The target is a metalloregulator ArsR/SmtB family transcription factor from a Pseudomonadota bacterium, possibly one domain of it.

Target sequence (residues cited without a prefix): MELITRTPAPPALEELVKALDSKLMKAFTDPARTQILKVLMLNGRADITTIAAQLPQDRSVISRHLNLMAEAGILVTEKETRHRYYTINCAAFLHEFEEIVANLKECMATCCPP

Starting antibody Fv (heavy chain H: and light chain L:, each numbered sequentially): VH: QVQLVQSGAEVKKPGSSVKVSCKASGGSISLYQISWVRQAPGQGLEWMGWIHDILESSNYAQKFQGRVIITADESSNTAYMELNSLKSEDTAVYYCAKVLEPDLNKRYGDPAFAFDIWGQGTMVTVSS VL: DIVLTQTPLSLPVSLGDQASISCRSSQSLVDPDGYTFLHWYLQKPGQSPKLLIYKVSNRFSGVPDRFSGSGSGTDFTLKISRVEAEDLGVYFCSQFNSDKTWTFGAGTKLELK

Structure prediction before any mutation:
């Protein structure tokens, strides 16, 4: 019954497929989380007042997203006095994209045939 | 330095619509939070709504909900305010104004949500 | 909606006088993070408003130090230590709140006696 076999996907292609399912990449598919990321890119480190004031969602909805994104390692939090500040976890972003680029380069002929 | 330049004065009949433009220079309109504020002759200031184009975010004052449409066009670097079903009470000078962005040089941004740059104003007169 | 009540509506002065303008909010302007987004603008005749003071007491760039703001909660004050001719016009207080909206006071006209 091993009569028809396909060439296994190269390890780099398997890593690319897995990368689409990462918590970081999934944040880009969520409109609220994409908006939060844009605020943090434009304003830098920001607290929930700064973030929520520029977005259409209620403060409570924004707070839930911020907590989940911090728990997922997408954001880094810092508490100073009475404020909790959020920043993008740049190391995580850099690492994820470097892995994607490296794996894409390795499987160019397979992923992008002529 | 960011500047906001508005379209010229308009005279309108009741029941019609007006669309006022606000063109930015020295910066990209799509990256700013832009508000529209009006002032009837001899009266105070009344906030109408805001847009933040790149954040796909906007909000309107309840009084104008359903009559006002605020948009932005990145290619022309222009924001617009359209007010429909005009009444004589809508006679006013209409301003666009840019929200003062948080200070990127400060550790925590220091949010203000004040209007640091205003357009010159556009007089809209509604008369029969 | 948060209502801002300014007093007086008209403030006649002589040049060199001290001037004091009050802004009272219908409810506390302190947000959950401790911010108070209460601002002051000056509108000279035929001009757009210009920002003077933001967040109660911070002078905006280029604003002379004779202007000062104070207050907390519901009661706010703008003071001018020595009124100059260029200070004449209408002063507005403004607030930004958690509903992501702005409101303005009715204005105080600073004018010569």
């Amino acid at each position: 019954m091993e009569l028809i076999t396909r060439t296994p996907a190269p390890p780099a292609l398997e890593e690319l497929v897995k990368a689409l399912d990462s918590k970081l990449m999934k944040a880009f598919t969520d409109p609220a989380r994409t908006q939060i990321l844009k605020v943090l890119m434009l304003n830098g480190r920001a607290d929930i007042t700064t973030i929520a004031a520029q977005l259409p969602q209620d403060r409570s909805v924004i707070s839930r997203h911020l907590n989940l994104m911090a728990e997922a390692g997408i954001l880094v939090t810092e508490k100073e006095t009475r404020h909790r500040y959020y920043t993008i976890n740049c190391a995580a972003f850099l690492h994820e994209f470097e892995e994607i680029v490296a794996n894409l380069k390795e499987c160019m002929a397979t992923c992008c045939p002529p | 330095q960011v500047q906001l330049v508005q379209s010229g004065a308009e005279v309108k009949k009741p029941g019609s619509s007006v669309k006022v433009s606000c063109k930015a220079s020295g910066g990209s309109i799509s990256l700013y939070q832009i508000s529209w504020v009006r002032q009837a002759p001899g009266q105070g200031l009344e906030w109408m709504g805001w847009i933040h184009d790149i954040l796909e975010s906007s909000n309107y004052a309840q009084k104008f909900q359903g009559r006002v449409i605020i948009t932005a066009d990145e290619s022309s670097n222009t924001a617009y305010m359209e007010l429909n079903s005009l009444k004589s009470e809508d006679t006013a000078v209409y301003y666009c104004a840019k929200v003062l962005e948080p200070d990127l040089n400060k550790r925590y941004g220091d949010p203000a949500f004040a209007f640091d740059i205003w357009g010159q104003g556009t007089m809209v007169t509604v008369s029969s | 909606d948060i209502v801002l009540t300014q007093t007086p509506l008209s403030l006649p002065v002589s040049l060199g006088d001290q001037a004091s303008i009050s802004c009272r909010s219908s409810q506390s302007l302190v947000d959950p993070d401790g911010y108070t987004f209460l601002h002051w603008y000056l509108q000279k005749p035929g001009q757009s408003p210009k920002l003077l003071i933001y967040k109660v007491s911070n002078r905006f760039s280029g604003v002379p130090d004779r202007f000062s703001g104070s207050g907390s909660g519901t009661d706010f004050t703008l003071k001018i230590s020595r009124v100059e001719a260029e200070d004449l016009g209408v002063y507005f207080c403004s607030q930004f709140n958690s509903d992501k909206t702005w409101t303005f006071g009715a204005g105080t006209k600073l004018e010569l006696k």

All structures and binding outcomes here are predicted, and none is measured.

## Round 1

The swaps are Y to Q at position H:108, G to P at H:109 and F to M at L:37. Predicted binding remains comparable, so the starting design stays the baseline. In CDR-H3, H:Y108 lies against R45, E80 and Y85 and hydrogen-bonds to E78 and E80. Glutamine keeps only the E80 bond, and L:M37 loses touch with T49. H:P109 packs against R45, which may compensate.

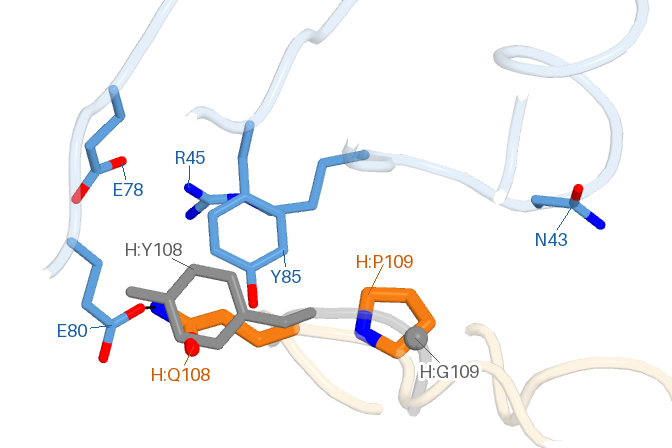
Y to Q at H:108 and G to P at H:109 near R45, E78 and E80, with old side chains gray, new ones orange and target residues blue. The close-ups each come from a single predicted structure, whose polar contacts are dashed; the text follows the consensus of the predictions, so the two can differ.

## Round 2

Swapping L to S at position H:104, Y to T at L:35 and F to E at L:37 appears neutral for predicted binding, and the baseline stands. H:104 leaves N43, while the two CDR-L1 positions give up their aromatic contacts with D47, T49 and H83. H:P111 gains contact with T50, but the contacts do not explain why so much loss is tolerated.

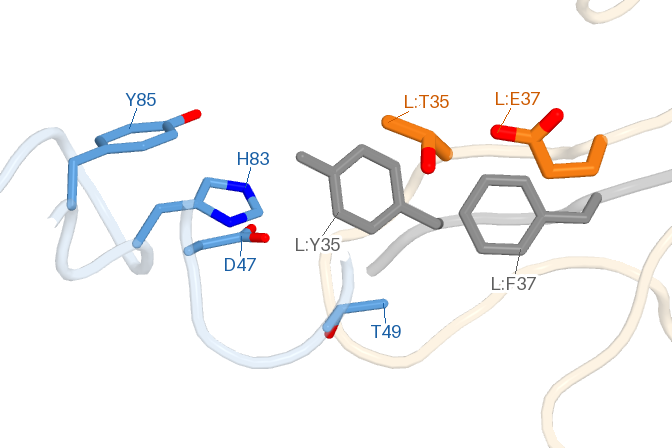
Y to T at L:35 and F to E at L:37, with D47, T49 and H83.

## Round 3

With L to S at position H:55, R to V at H:107 and Y to V at L:35, predicted affinity falls sharply, and the swaps are dropped. The variant has no reliable pose. In the baseline, H:L55 of CDR-H2 nestles among K38, V39, Q54 and target L55, and H:R107 forms salt bridges with E78 and E80. Serine offers little nonpolar surface and valine no charge, so either could contribute.

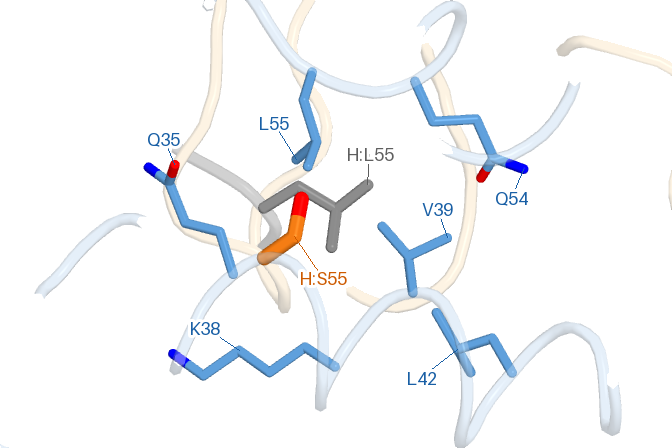
L to S at H:55, with K38, V39, Q54 and target L55.

## Round 4

On this prediction, I to H at position H:54 and K to R at L:100 would make binding much weaker, and neither is kept. The complex cannot be modelled with confidence. In the baseline, H:I54 makes a backbone hydrogen bond with K38, and L:K100 of CDR-L3 bonds to the backbone of A52, L55 and Q57. Arginine preserves the charge, but its broader tip may fit this helix end poorly.

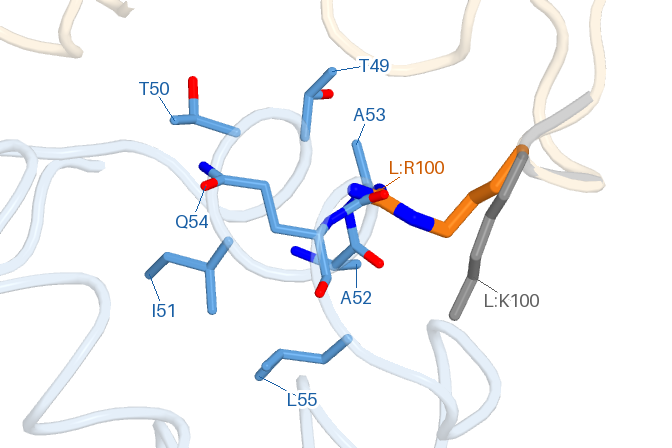
K to R at L:100, laid onto the baseline pose near A52, A53 and target L55.

## Round 5

After L to V at position H:55 and Y to M at L:35, predicted binding deteriorates, leaving the baseline unchanged. The pose is uncertain. Valine is nonpolar but may be too short to fill leucine's site, and methionine lacks the hydroxyl that tyrosine can offer D47.

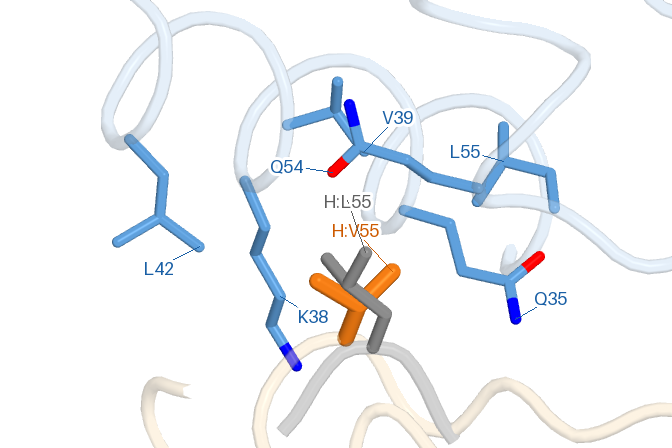
L to V at H:55, with K38, V39 and target L55.

## Round 6

Swapping L to Y at position H:55 and S to D at H:57 appears to hurt predicted binding badly, and both are discarded. No dependable pose emerges. Tyrosine may be too large for the leucine site. H:S57 hydrogen-bonds to the Q54 backbone, and aspartate would be unable to donate such a bond.

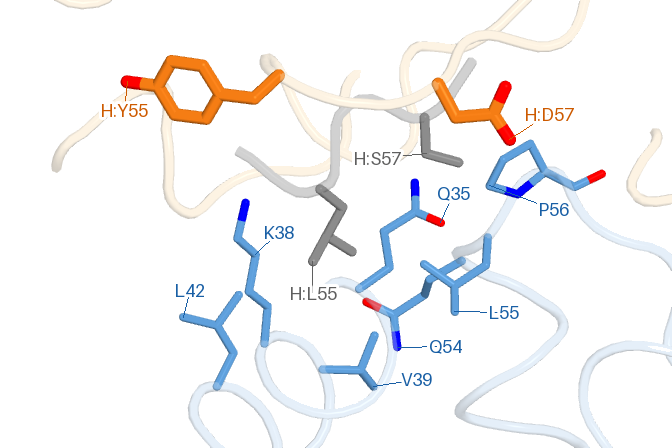
L to Y at H:55 and S to D at H:57, laid onto the baseline pose near K38, V39 and Q54.

## Round 7

With L to G at position H:55, E to D at H:56 and R to A at H:107, computed affinity is severely compromised, so the baseline holds. The model finds no convincing placement. Glycine removes the nonpolar side chain, aspartate shortens the salt-bridge partner of K38, and alanine cannot pair with E78 or E80. Their separate costs are unknown.

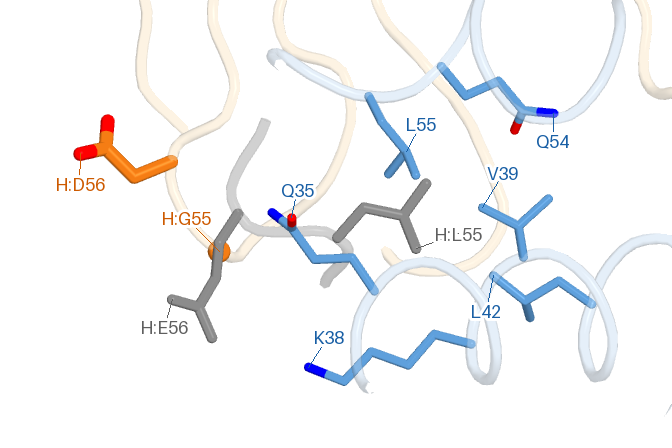
L to G at H:55 and E to D at H:56, laid onto the baseline pose near Q35, K38 and V39.

## Round 8

Together, L to T at position H:55, Y to K at H:108 and Y to N at L:35 are predicted to weaken binding and are set aside. H:T55 still touches target L55 and bonds to the Q54 backbone, but leaves Q35, K38 and V39. H:K108 makes only a backbone hydrogen bond with R45, and L:N35 keeps only the D47 bond. Salt bridges to K38 and E78 also disappear, and new contacts at Q54 and T50 apparently do not make up the loss.

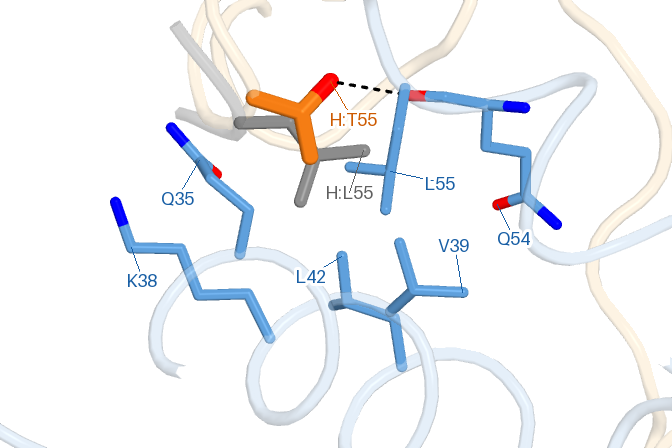
L to T at H:55, with K38, V39, Q54 and target L55.

## Round 9

After Y to Q at position H:108 alone, predicted binding improves, and this variant becomes the baseline. Glutamine trades the ring's contacts for a backbone hydrogen bond with R45, while H:L31 gains contact with L42 and H:P111 with T50. The benefit may come from a small resettling of the loops. Its absence in round 1 suggests that the accompanying swaps there offset it.

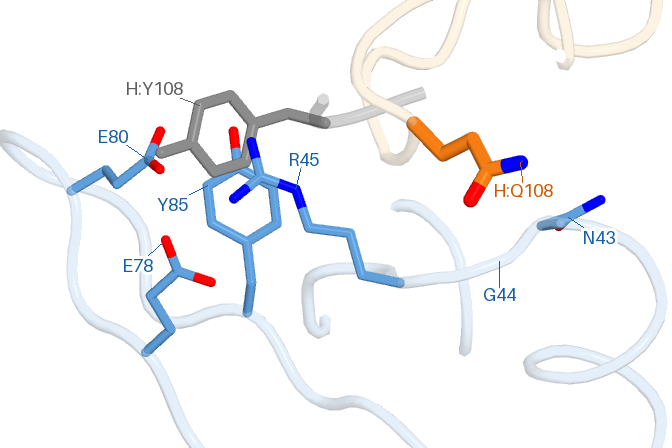
Y to Q at H:108, with R45, E78, E80 and Y85.

## Round 10

Swapping Q to Y at position H:108, D to T at H:110 and P to R at H:111 appears to help predicted binding, and all three enter the baseline. The restored tyrosine covers R45, E78, E80 and Y85 and bonds to E78. H:T110 hydrogen-bonds to T50, where aspartate made no lasting contact. H:R111 bonds to N43 and Q54 and adds a backbone bond with T50, while H:G109 gains one with Y85. The gain plausibly reflects this wider network, though no swap is isolated.

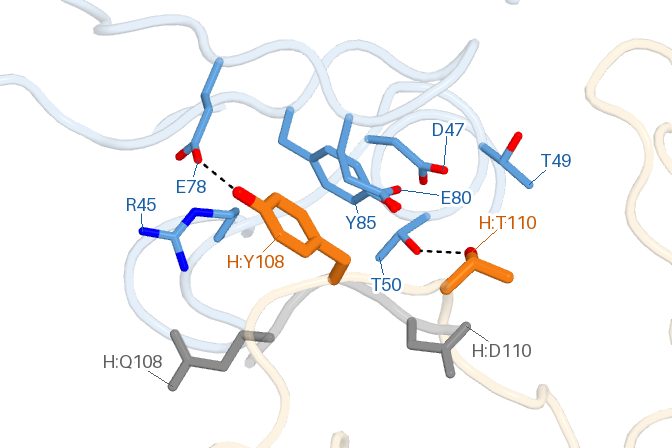
Q to Y at H:108 and D to T at H:110 near R45, T50 and Y85, with the old binder laid onto the new pose.

## Round 11

With R to M at position H:107 and D to P at L:33, predicted affinity declines, and the baseline is retained. Methionine loses the E78 salt bridge, and neighboring H:Y108 leaves E78 and Y85. L:P33 rests against R82 and H83 but gives up aspartate's T49 hydrogen bond and R59 salt bridge. Nonpolar side chains seem poor replacements for these charge pairs.

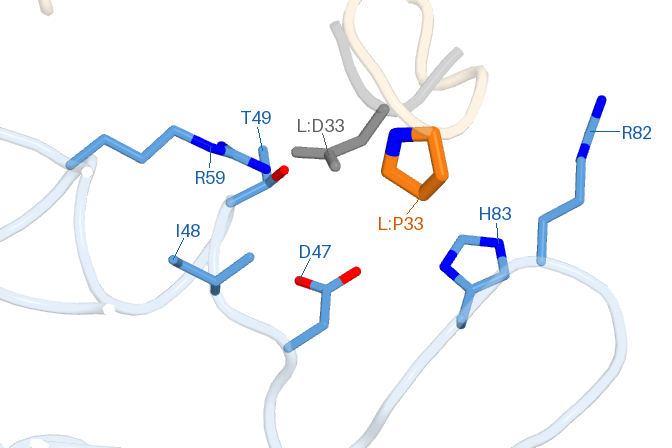
D to P at L:33, with T49, R59, R82 and H83.

## Round 12

On this prediction, N to S at position L:97 would make little difference to binding, and it is not carried forward. Neither side chain contacts the target consistently, which fits the outcome.

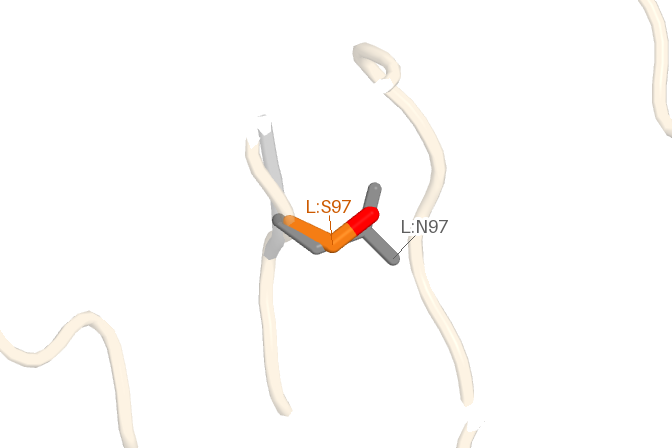
N to S at L:97, with no target residue close enough to be drawn.

## Round 13

After H to Y at position H:52, D to I at L:33 and K to W at L:100, predicted binding deteriorates greatly, and none is adopted. The pose is unreliable. H:H52 only grazes L42 and Q54, so tyrosine's effect is unclear. Isoleucine cannot pair with R59, and tryptophan is unlikely to reproduce lysine's cluster of hydrogen bonds.

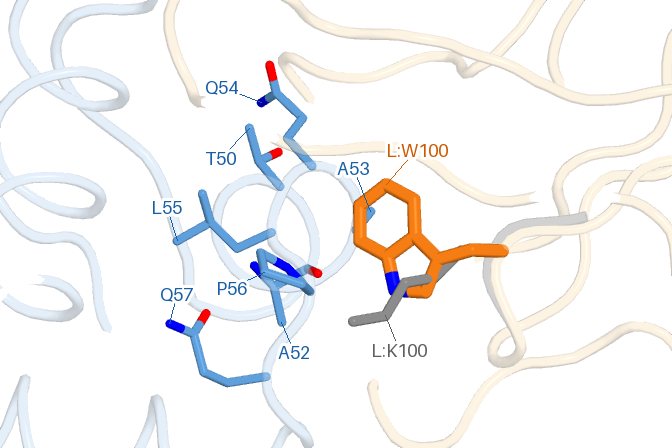
K to W at L:100, laid onto the baseline pose near A52, target L55 and Q57.

## Round 14

Swapping L to Y at position H:55 and R to M at H:107 appears very damaging to predicted binding, so the baseline stays. Tyrosine keeps leucine's contacts, adds L42 and Q54, and bonds to N43. Methionine again loses the E78 salt bridge, and H:Y108 leaves E78 and E80. The added contacts do not rescue the design, and the larger drop than in round 11 hints that tyrosine strains the fit.

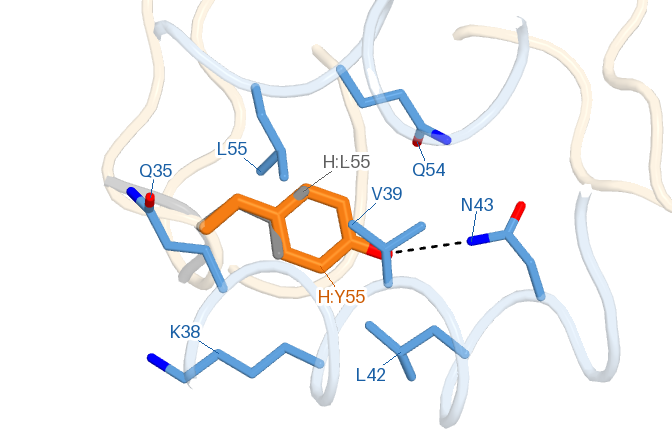
L to Y at H:55, with K38, V39, L42 and N43.

## Round 15

With P to Y at position H:102, Y to R at H:108 and G to F at H:109, computed affinity drops steeply, and the swaps are rejected. H:102 loses N43, H:108 loses all steady contact, and H:F109 merely brushes L42 and N43 instead of bonding to Y85. H:R107 also leaves R45 and E78, suggesting that this stretch of CDR-H3 is displaced.

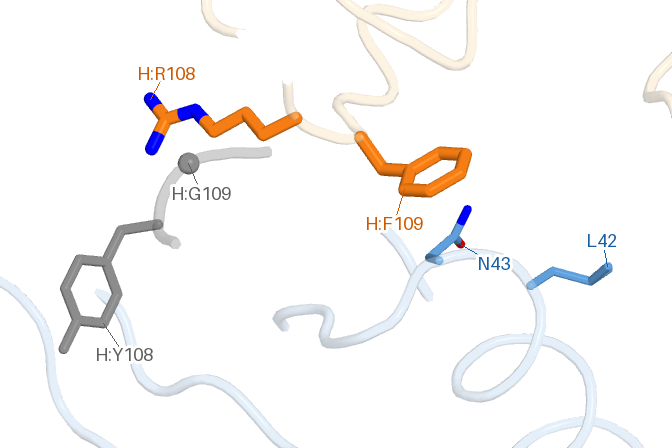
Y to R at H:108 and G to F at H:109 near L42 and N43, with the old binder laid onto the new pose.

## Round 16

Together, R to M at position H:111 and W to Y at L:102 are predicted to strengthen binding, giving a new baseline. Methionine gives up arginine's side-chain hydrogen bonds, keeps the backbone bond with T50, and packs against T50 and Q54. H:L55 regains Q54 and H:E56 its K38 salt bridge, although H:F113 leaves T50. A long, uncharged side chain may suit this helix face, but an indirect effect of L:Y102, which has no steady target contact, remains possible.

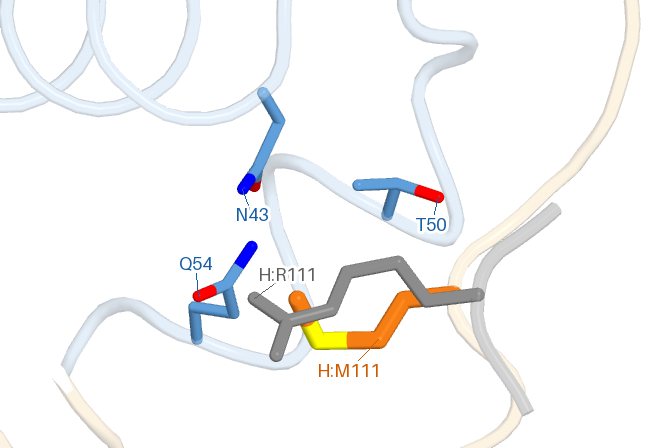
R to M at H:111, with N43, T50 and Q54.

## Resulting design

The round 16 variant is the best overall, with a confidently modelled interface and far better predicted binding than the start. Its net swaps are D to T at position H:110, P to M at H:111 and W to Y at L:102.

Final sequence: VH: QVQLVQSGAEVKKPGSSVKVSCKASGGSISLYQISWVRQAPGQGLEWMGWIHDILESSNYAQKFQGRVIITADESSNTAYMELNSLKSEDTAVYYCAKVLEPDLNKRYGTMAFAFDIWGQGTMVTVSS VL: DIVLTQTPLSLPVSLGDQASISCRSSQSLVDPDGYTFLHWYLQKPGQSPKLLIYKVSNRFSGVPDRFSGSGSGTDFTLKISRVEAEDLGVYFCSQFNSDKTYTFGAGTKLELK

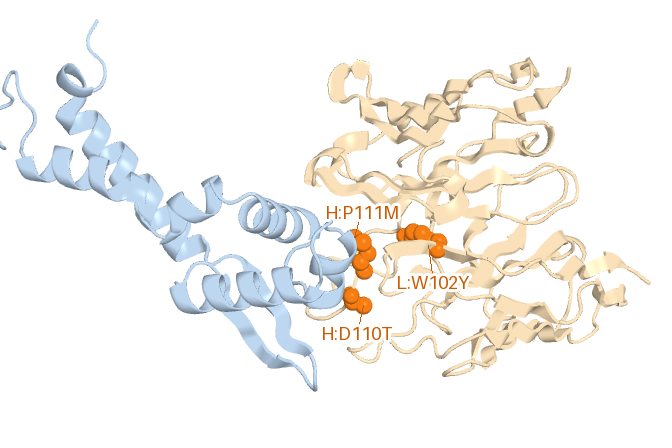
The final complex, with the target pale blue, the binder pale orange and side chains that differ from the start as orange spheres.

## What the predictions favor

Against the target's helices, the predictions favor leucine at H:55 among K38, V39, Q54 and L55, acidic H:E56 facing K38, and H:S57 at the Q54 backbone. H:W50, H:F113 and L:F96 supply aromatic packing over A53 and Q54. Near T50, they favor a small hydrogen-bonding residue at H:110 and a long nonpolar one at H:111, with a backbone that can bond to T50.

Elsewhere they favor basic H:R107 opposite E78, acidic L:D33 opposite R59, and L:K100 at the backbone of A52, L55 and Q57. H:108 accepts tyrosine or glutamine depending on its neighbors, and H:G109 lets the backbone reach Y85. H:104, L:35, L:37 and L:97 appear more tolerant.

The changes to avoid are replacing H:L55, H:R107, L:D33 or L:K100, putting a basic residue at H:108, and adding a large ring at H:109. Every variant with such a change has weaker predicted binding, although each carries other swaps that may share the cost.